Side-chain replacements in a minibinder against a bacterial ACB domain

The target is a bacterial ACB domain-containing protein, or possibly one domain of it: MSLQEQFNQAQADSKNLSERPDNMTLLKIYALFKQGSSGDVTGERPGMTDFVARAKYDAWAGLKGTSQEEAQQQYVDLIEELKG

The starting design is a minibinder of 94 residues: SPLDEQDEDEIMALLEELVPIMAKSPNPDARELAAAIRGASRARLIARSEYVYPNIKKALKGEGHERLVAKFKRVVMRRKRHKREDARRRAANQ

The two are predicted to dock like this:
């Protein structure tokens, strides 16, 4: 399978994990997905009163400069690790 | 439940220690976060605690408070485990 096909399959697999990951792990999953699918962070940085949106934005922003290919590989590896 | 209340009280106590530190930080993000925490209800802070933690960690990075921030992480993660265990117990009893 191509990396893009593996990335797509990992997205599907993430919905069928035997145990729901904790929210900090879900934040890493989100950030790697955004970097792999969209590249570097875009849009306005949320204010601190929206704790969830701020944490998500900053997690994605922390991957800035990571290529989409590398982020996709890291996403695939993380989902495979969570599958057990 | 009693474990939920204990975990929540400890989360709030640690935030009471962290907020003054953030309010005096040279990092404007930390000062903004202190104000946001002061303006939020207890219920909101508890419900969002798994996201409040990474915001605090980032805001105080490099300021020498790593042990207190790590203690906050541990209590937040402990509460998550207790809630998961409670959910499993309820499922097993049905």
């Amino acid at each position: 399978m191509s990396l893009q096909e593996q990335f797509n399959q990992a997205q599907a697999d993430s919905k069928n994990l035997s145990e729901r990951p904790d929210n900090m792990t879900l934040l890493k999953i989100y950030a790697l997905f955004k970097q792999g699918s969209s590249g570097d962070v875009t849009g306005e940085r949320p204010g601190m009163t929206d704790f969830v949106a701020r944490a998500k934005y900053d997690a994605w922003a922390g991957l800035k400069g990571t290529s989409q290919e590398e982020a996709q590989q890291q996403y695939v590896d993380l989902i495979e690790e969570l599958k057990g | 439940s009693p474990l939920d209340e204990q975990d929540e009280d400890e989360i709030m106590a640690l935030l009471e220690e962290l907020v003054p530190i953030m309010a005096k930080s040279p990092n404007p993000d930390a000062r903004e976060l202190a104000a946001a925490i002061r303006g939020a209800s207890r219920a909101r802070l508890i419900a969002r605690s798994e996201y409040v933690y990474p915001n605090i960690k980032k805001a105080l990075k490099g300021e020498g408070h790593e042990r207190l921030v790590a203690k906050f992480k541990r209590v937040v993660m402990r509460r998550k485990r207790h809630k998961r265990e409670d959910a499993r117990r309820r499922a097993a009893n049905q």

All the structures and outcomes described here are computed predictions, and none comes from an experiment.

The site spans two stretches of the target. One includes Glu19, Asp22, Asn23, Met24 and Leu27. The other runs from a loop bearing Arg45, Met48 and Thr49 into a helix bearing Phe51, Val52, Arg54, Ala55 and Asp58. The binder meets them mainly with its second, third and fourth helices. Each variant is made from, and compared with, the best design so far, called the reference. At first, that is the starting design.

The first variant makes three replacements in the binder's third helix: Leu45 to Met, Tyr53 to Arg and Asn55 to Arg. Leu45 rests against target Phe51 and Tyr53 against target Met24, while Asn55 hydrogen-bonds to the target backbone at Phe51 and Ala55. The combination is predicted to bind much worse. It has no reliable placement on the target, so there are no new contacts to examine, and no single replacement can be blamed.

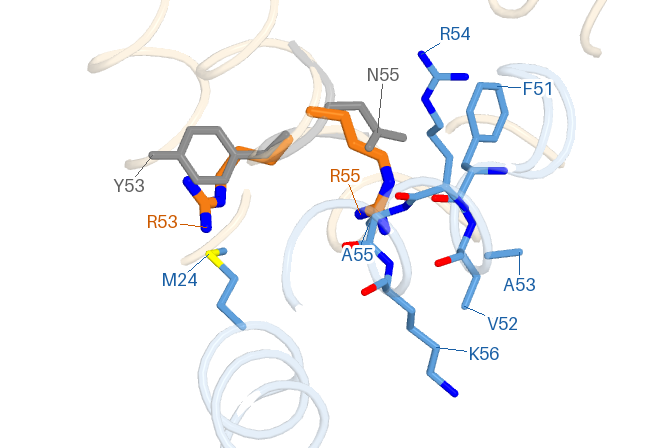
Asn55 to Arg and Tyr53 to Arg are overlaid on the reference pose, with old side chains in gray, new ones in orange and target residues, including Met24, Phe51 and Ala55, in blue. These views use one predicted model apiece and draw its polar contacts as dashes; only those that persist from model to model count as bonds in the text.

Binder Arg44, also in the third helix, makes a hydrogen bond to the backbone of target Thr49. Changing Arg44 to Ala is predicted to be harmful. Alanine keeps no lasting contact with the target, and the likely cost is the hydrogen bond, which a methyl group cannot supply.

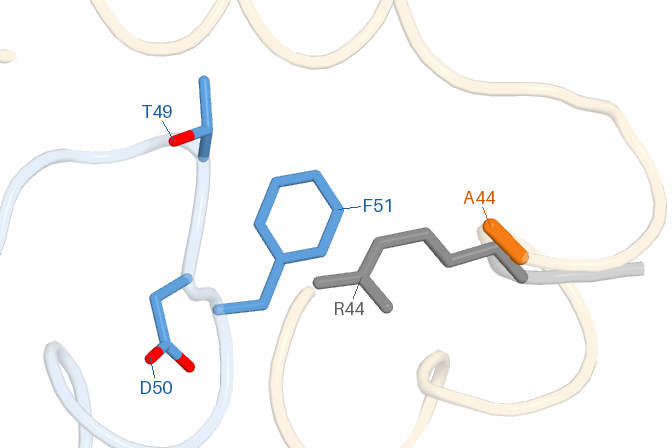
Arg44 to Ala is shown beside target Thr49, Asp50 and Phe51.

The next variant combines Ala36 to Ile, Ala40 to Met and Asn55 to Phe. Ala36, in the binder's second helix, touches target Met48, Thr49 and Phe51. Ala40, in the following loop, also touches Phe51, and Asn55 bonds to the target backbone. This is a much poorer predicted binder, with no dependable bound structure. All three side chains grow, so crowding is plausible, though their effects cannot be separated.

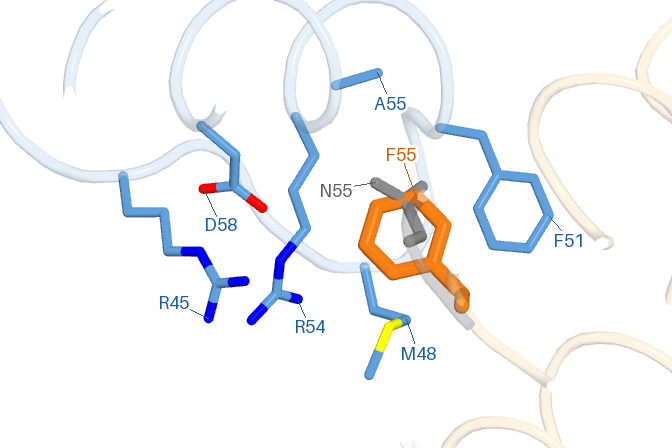
Asn55 to Phe is shown among target Met48, Phe51, Arg54 and Ala55.

Ala40 to Ile alters only the binder's loop position beside target Phe51. The variant is predicted to bind far worse, and its position on the target becomes uncertain. A reasonable inference is that the space next to the ring suits a methyl group and cannot take a larger, branched side chain, even a hydrophobic one.

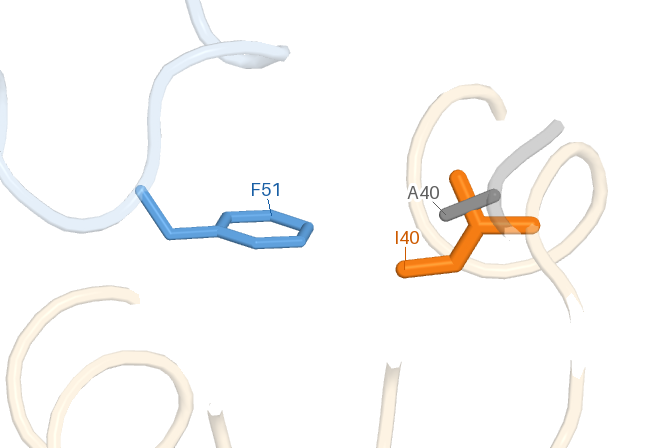
Ala40 to Ile is shown next to target Phe51.

Another variant changes Ala36 to Tyr, Val52 to Leu and Met77 to His. Binder Ala36 lies against target Met48, Thr49 and Phe51, binder Val52 meets Phe51 from the third helix, and Met77 reaches target Met24 from the fourth. Together the replacements are predicted to be very harmful, and no trustworthy complex emerges. A tyrosine ring may not fit where alanine sits, but either of the other changes could contribute.

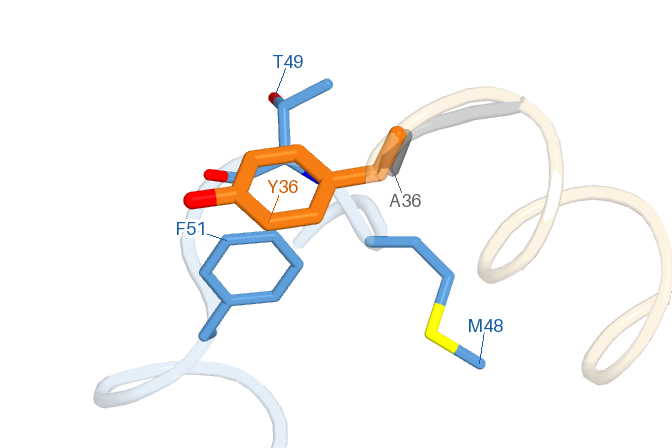
Ala36 to Tyr is overlaid on the reference pose near target Met48, Thr49 and Phe51.

In the binder's third helix, Arg48 lies against target Phe51. Changing Arg48 to Ile gives a far poorer predicted binder, with no well-defined binding position. Arginine can lay its flexible stem along a ring while keeping its polar tip in water. Isoleucine is nonpolar and branches close to the backbone, which may suit this spot poorly.

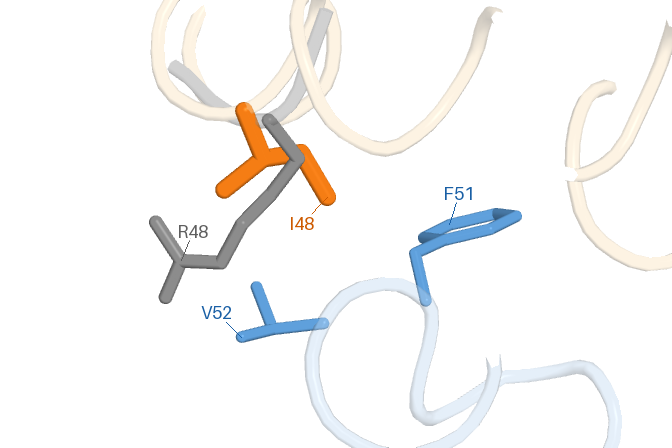
Arg48 to Ile is shown with target Phe51 and Val52.

Further along that helix, binder Lys58 touches target Asp58 without forming a salt bridge. The replacement Lys58 to Leu is predicted to be helpful, and this variant becomes the reference. Leucine touches the same aspartate, so the contacts alone do not explain the gain. It may offer a firmer packing surface than the flexible lysine, with no ion pair to give up in exchange.

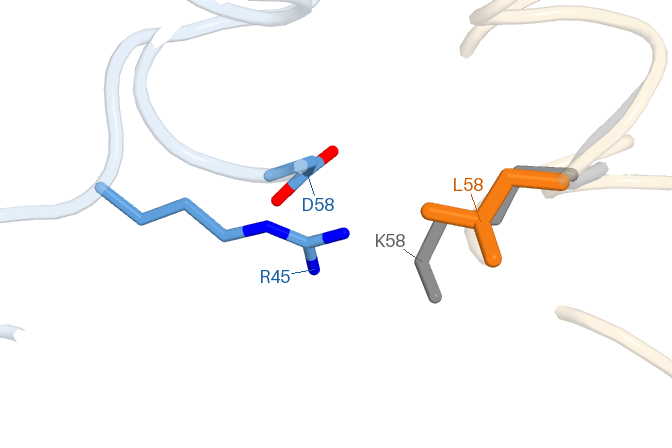
Lys58 to Leu is shown with target Arg45 and Asp58.

Leu33 to Tyr changes a second-helix residue that contacts both Met48 and Phe51 of the target. The variant is predicted to bind much worse than the new reference. Tyrosine keeps Met48 but loses Phe51. Binder Ala36 also loses Phe51, and binder Asn55 gives up its hydrogen bond to target Ala55. These wider losses suggest that the larger side chain pushes the surfaces out of register.

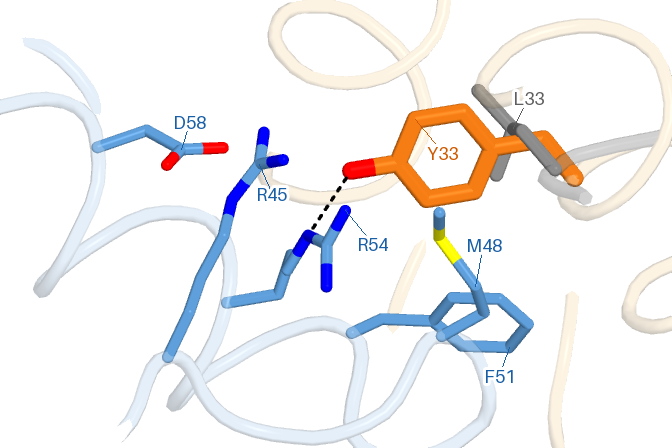
Leu33 to Tyr is shown among target Arg45, Met48, Phe51 and Arg54.

Across the site, Glu50 in the binder's third helix sits against target Asn23 and hydrogen-bonds to its side chain and backbone. Glu50 to Gln is predicted to be harmless but brings no clear gain, so the reference stands. Glutamine, nearly identical in shape, keeps the packing and the backbone bond. The bond to the Asn23 side chain disappears at little apparent cost.

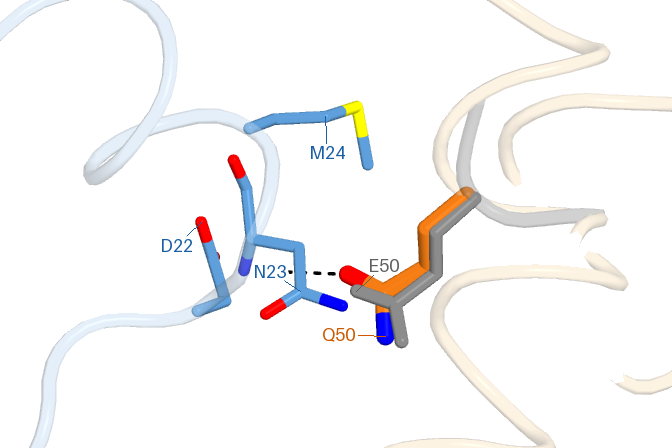
Glu50 to Gln is shown beside target Asp22, Asn23 and Met24.

Glu32 to Arg reverses the charge of a second-helix residue that leans on target Met48. The result is a much poorer predicted binder. Arginine still touches Met48, but binder Asn55 loses both its packing and its hydrogen bond with target Ala55. One possibility is that a positive charge is unwelcome near the part of the target bearing Arg45 and Arg54, and that the binder shifts in response.

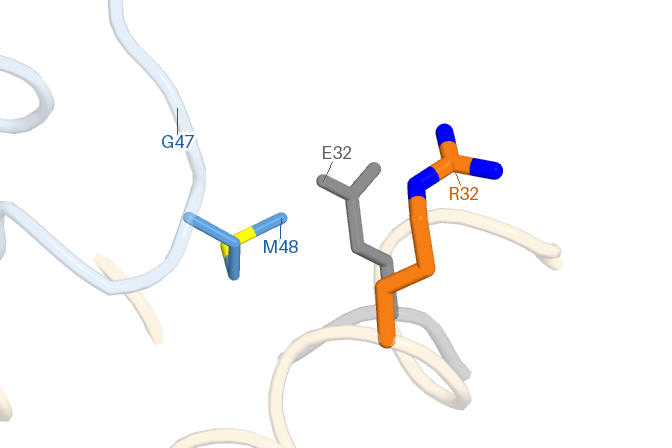
Glu32 to Arg is shown beside target Gly47 and Met48.

Binder Asn55 touches target Ala55 and hydrogen-bonds to the backbone there and at Phe51. With the replacement Asn55 to Leu, the design is predicted to bind better, and it becomes the reference, carrying both Leu55 and Leu58. Leucine packs against target Met48, Phe51, Arg54 and Ala55, while binder Tyr51 slips away from target Leu27. The broader nonpolar contact probably outweighs the lost hydrogen bonds, which are worth less than they appear when water can make similar ones.

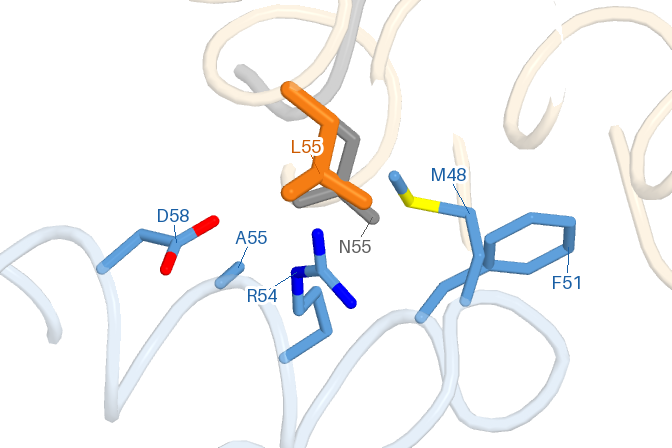
Asn55 to Leu is shown among target Met48, Phe51, Arg54 and Ala55.

Glu32 to Phe, Leu55 to Met and Leu58 to Val come as a group. In the reference, Glu32 touches target Met48 and hydrogen-bonds to its backbone, Leu55 covers the patch just described, and Leu58 meets target Asp58. The group is predicted to be very harmful, leaving no reliable bound arrangement. The cause cannot be assigned, but hydrophobic character at these three positions is evidently not enough.

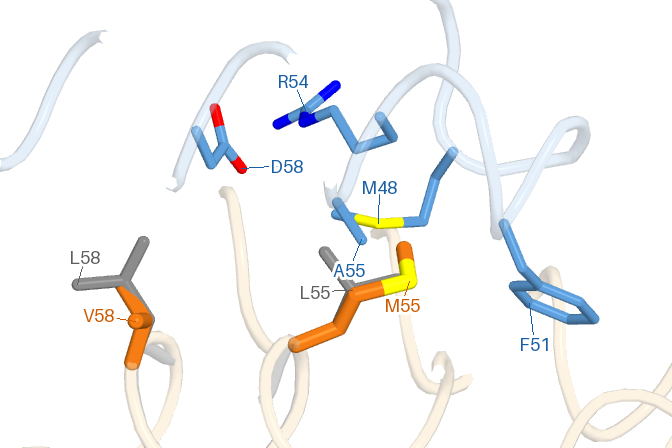
Leu55 to Met and Leu58 to Val are overlaid on the reference pose near target Phe51, Arg54, Ala55 and Asp58.

Tyr53 to Ala replaces the binder ring that rests on target Met24. This variant is predicted to bind worse. Alanine only grazes the methionine, and although binder Lys73 now touches it, that does not appear to compensate. Methionine often packs well against aromatic rings, and a methyl group offers it much less surface.

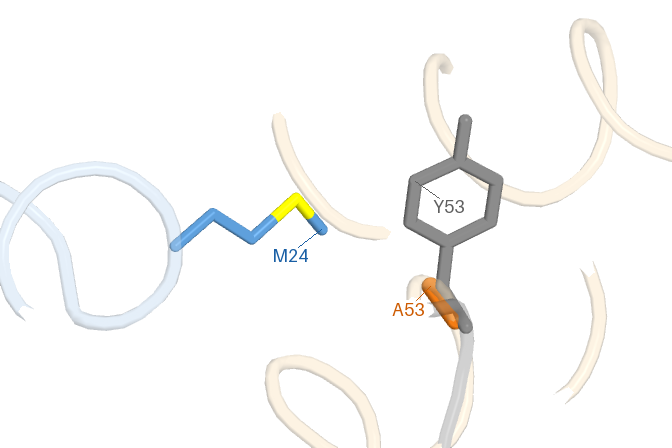
Tyr53 to Ala is shown next to target Met24.

Arg48 to Gln revisits the binder arginine lying against target Phe51. Predicted binding is about the same, and the reference keeps arginine. Glutamine touches target Val52 instead. Elsewhere, binder Arg44 picks up Phe51, binder Tyr51 regains Leu27, and binder Leu55 loses Met48. Set beside the isoleucine result, this suggests that position 48 can do without its charge provided the side chain stays flexible and polar.

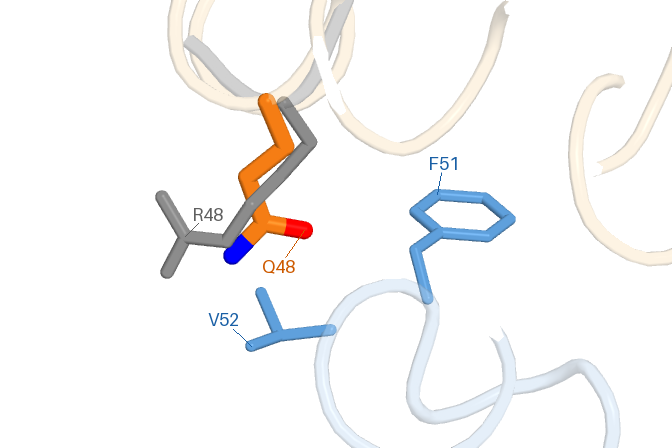
Arg48 to Gln is shown with target Phe51 and Val52.

Ala40 to Asp, Leu45 to Phe and Val52 to Leu together change three binder residues that all touch target Phe51. The variant is a far poorer predicted binder. Leu52 still meets the ring, but Phe45 hardly reaches it and Asp40 has no stable target contact. Binder Arg44 also loses its hydrogen bond to target Thr49. Added bulk and charge probably distort the pocket around Phe51, though each replacement's share is unknown.

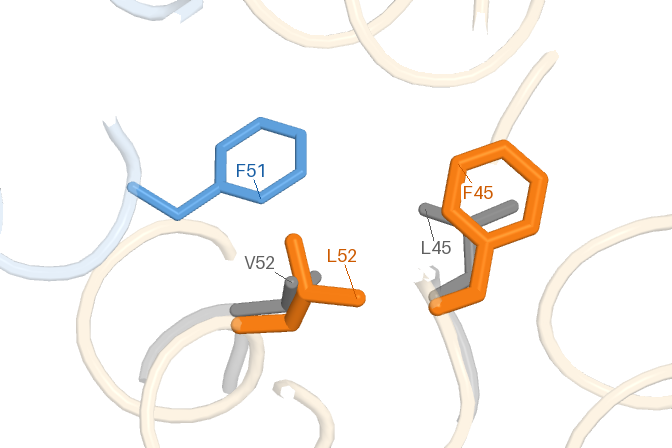
Val52 to Leu and Leu45 to Phe are shown around target Phe51.

Leu33 to Phe returns to the binder leucine that touches target Met48 and Phe51. The replacement is predicted to be harmful. Phenylalanine keeps both partners, but its surroundings rearrange. Binder Glu32 loses its hydrogen bond to Met48, Leu55 loses its contact with Met48, and Ala36 parts from Phe51. New contacts form from binder Asp29, Arg44 and Tyr51 to target Met48, Phe51 and Leu27, respectively. As with tyrosine, a ring seems too bulky here, although the penalty is smaller this time.

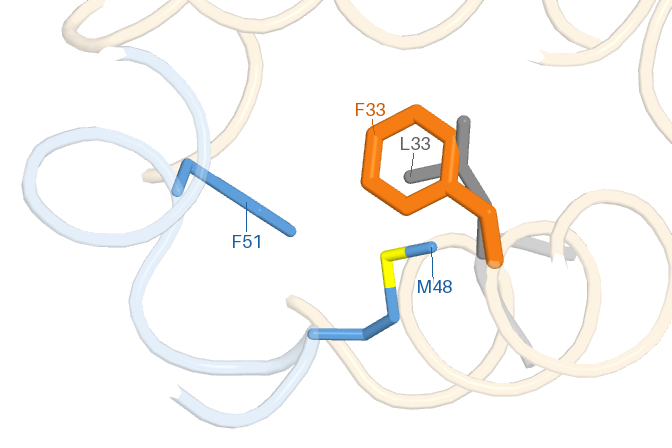
Leu33 to Phe is shown with target Met48 and Phe51.

The next variant joins Asp4 to Ile, Glu50 to Gln and Lys80 to Val. Asp4, in the binder's first helix, has no persistent target contact. Glu50 bonds to the backbone of target Asn23 but sits near the like-charged target Asp22. Lys80, in the fourth helix, touches Asp22 and lies near another positive residue, target Arg20. The variant is a better predicted binder, and all three replacements pass into the reference.

Gln50 now packs against target Asn23 and Met24 and hydrogen-bonds to the backbone of each. Val80 only brushes Asp22, and Ile4 stays out of the interface. Binder Arg84 gains a hydrogen bond to the backbone of Arg20, binder Tyr51 takes over from Pro54 against target Leu27, and Leu55 loses target Met48. Relief of charge repulsion is a plausible reason for the gain. Still, Glu50 to Gln alone makes little difference in an earlier reference, and no one replacement can take the credit.

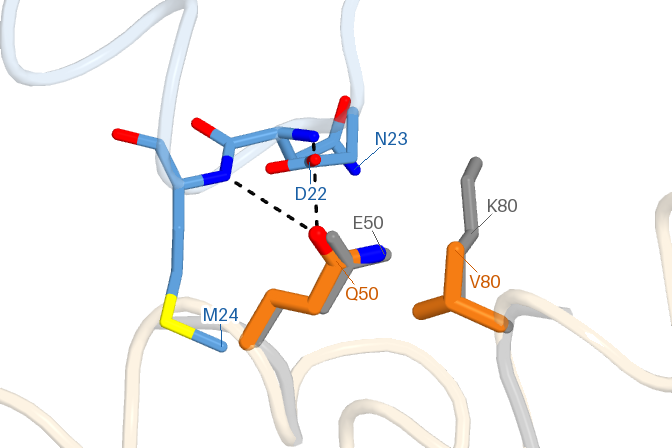
Glu50 to Gln and Lys80 to Val are shown beside target Asp22, Asn23 and Met24.

Another variant combines Ala35 to Lys, Arg44 to Lys and Tyr51 to Phe. Ala35, in the binder's second helix, makes no regular contact, Arg44 bonds to the backbone of target Thr49, and binder Tyr51 spans target Asn23, Leu27, Phe51, Val52 and Ala55. The set is predicted to be harmless, with no clear benefit, and is not carried forward. Lys35 stays off the target, while Lys44 preserves the hydrogen bond and touches target Phe51. The new phenylalanine keeps all of tyrosine's partners except that ring, and binder Lys73 reaches target Met24. The conservative changes appear to preserve the chemistry that matters.

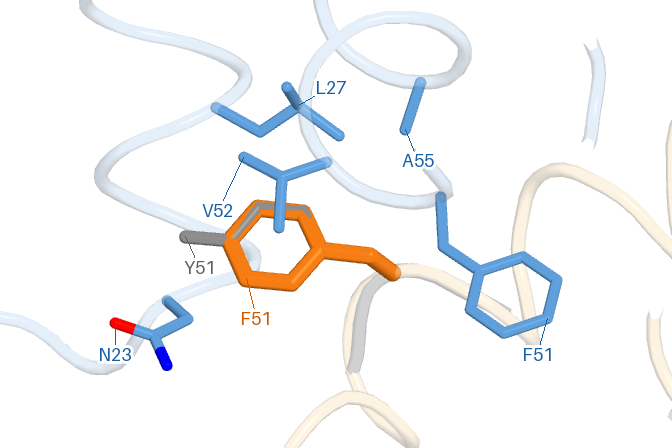
Binder Tyr51 to Phe is shown among target Asn23, Leu27, Phe51, Val52 and Ala55.

The best design overall carries Asp4 to Ile, Glu50 to Gln, Asn55 to Leu, Lys58 to Leu and Lys80 to Val. It is predicted to bind far better than the starting design, and its interface is modelled with confidence.

Its sequence is: SPLIEQDEDEIMALLEELVPIMAKSPNPDARELAAAIRGASRARLIARSQYVYPLIKLALKGEGHERLVAKFKRVVMRRVRHKREDARRRAANQ

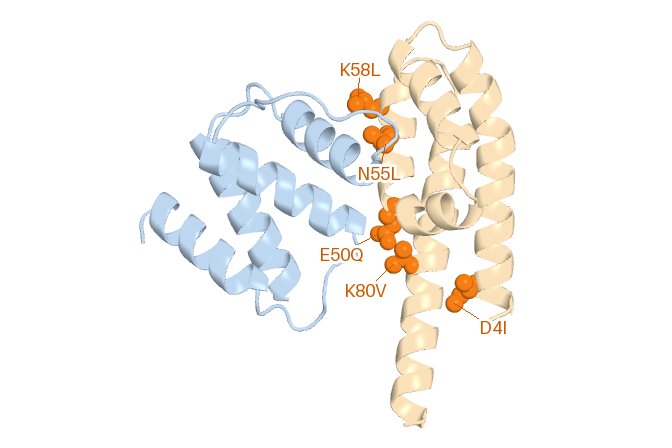
The whole final complex is shown with the target in pale blue, the binder in pale orange and the side chains that differ from the start as orange spheres.

Above all, the predictions favor a close-fitting, largely nonpolar pocket around target Phe51, with target Met48 covered alongside it. Binder Leu33, Ala36, Ile37, Ala40, Leu45, Val52 and Leu55 line that pocket. Single replacements favor leucine over an aromatic ring at 33, alanine over isoleucine at 40, and leucine over the original polar residues at 55 and nearby 58. The case for keeping Ala36, Leu45 and Val52 is less direct, since they change only in groups.

Around the pocket, the predictions favor a long hydrogen-bond donor at binder position 44 for the backbone of target Thr49, and a flexible polar residue such as arginine or glutamine at 48. An aromatic ring at binder position 51 bridges the two stretches of the site, and tyrosine at 53 covers target Met24. Neutral residues at 50 and 80 appear to suit the mixed charges of target Arg20 and Asp22, though that evidence comes from a combined change. Salt bridges from binder Asp29 to target Arg45 and Arg54, and from binder Arg88 to target Glu19, remain in the best design but go untested.

The changes to avoid, by these predictions, are arginine at binder position 32, isoleucine at 48, trimming 44 or 53 to alanine, and extra bulk where the pocket already fits closely around target Phe51.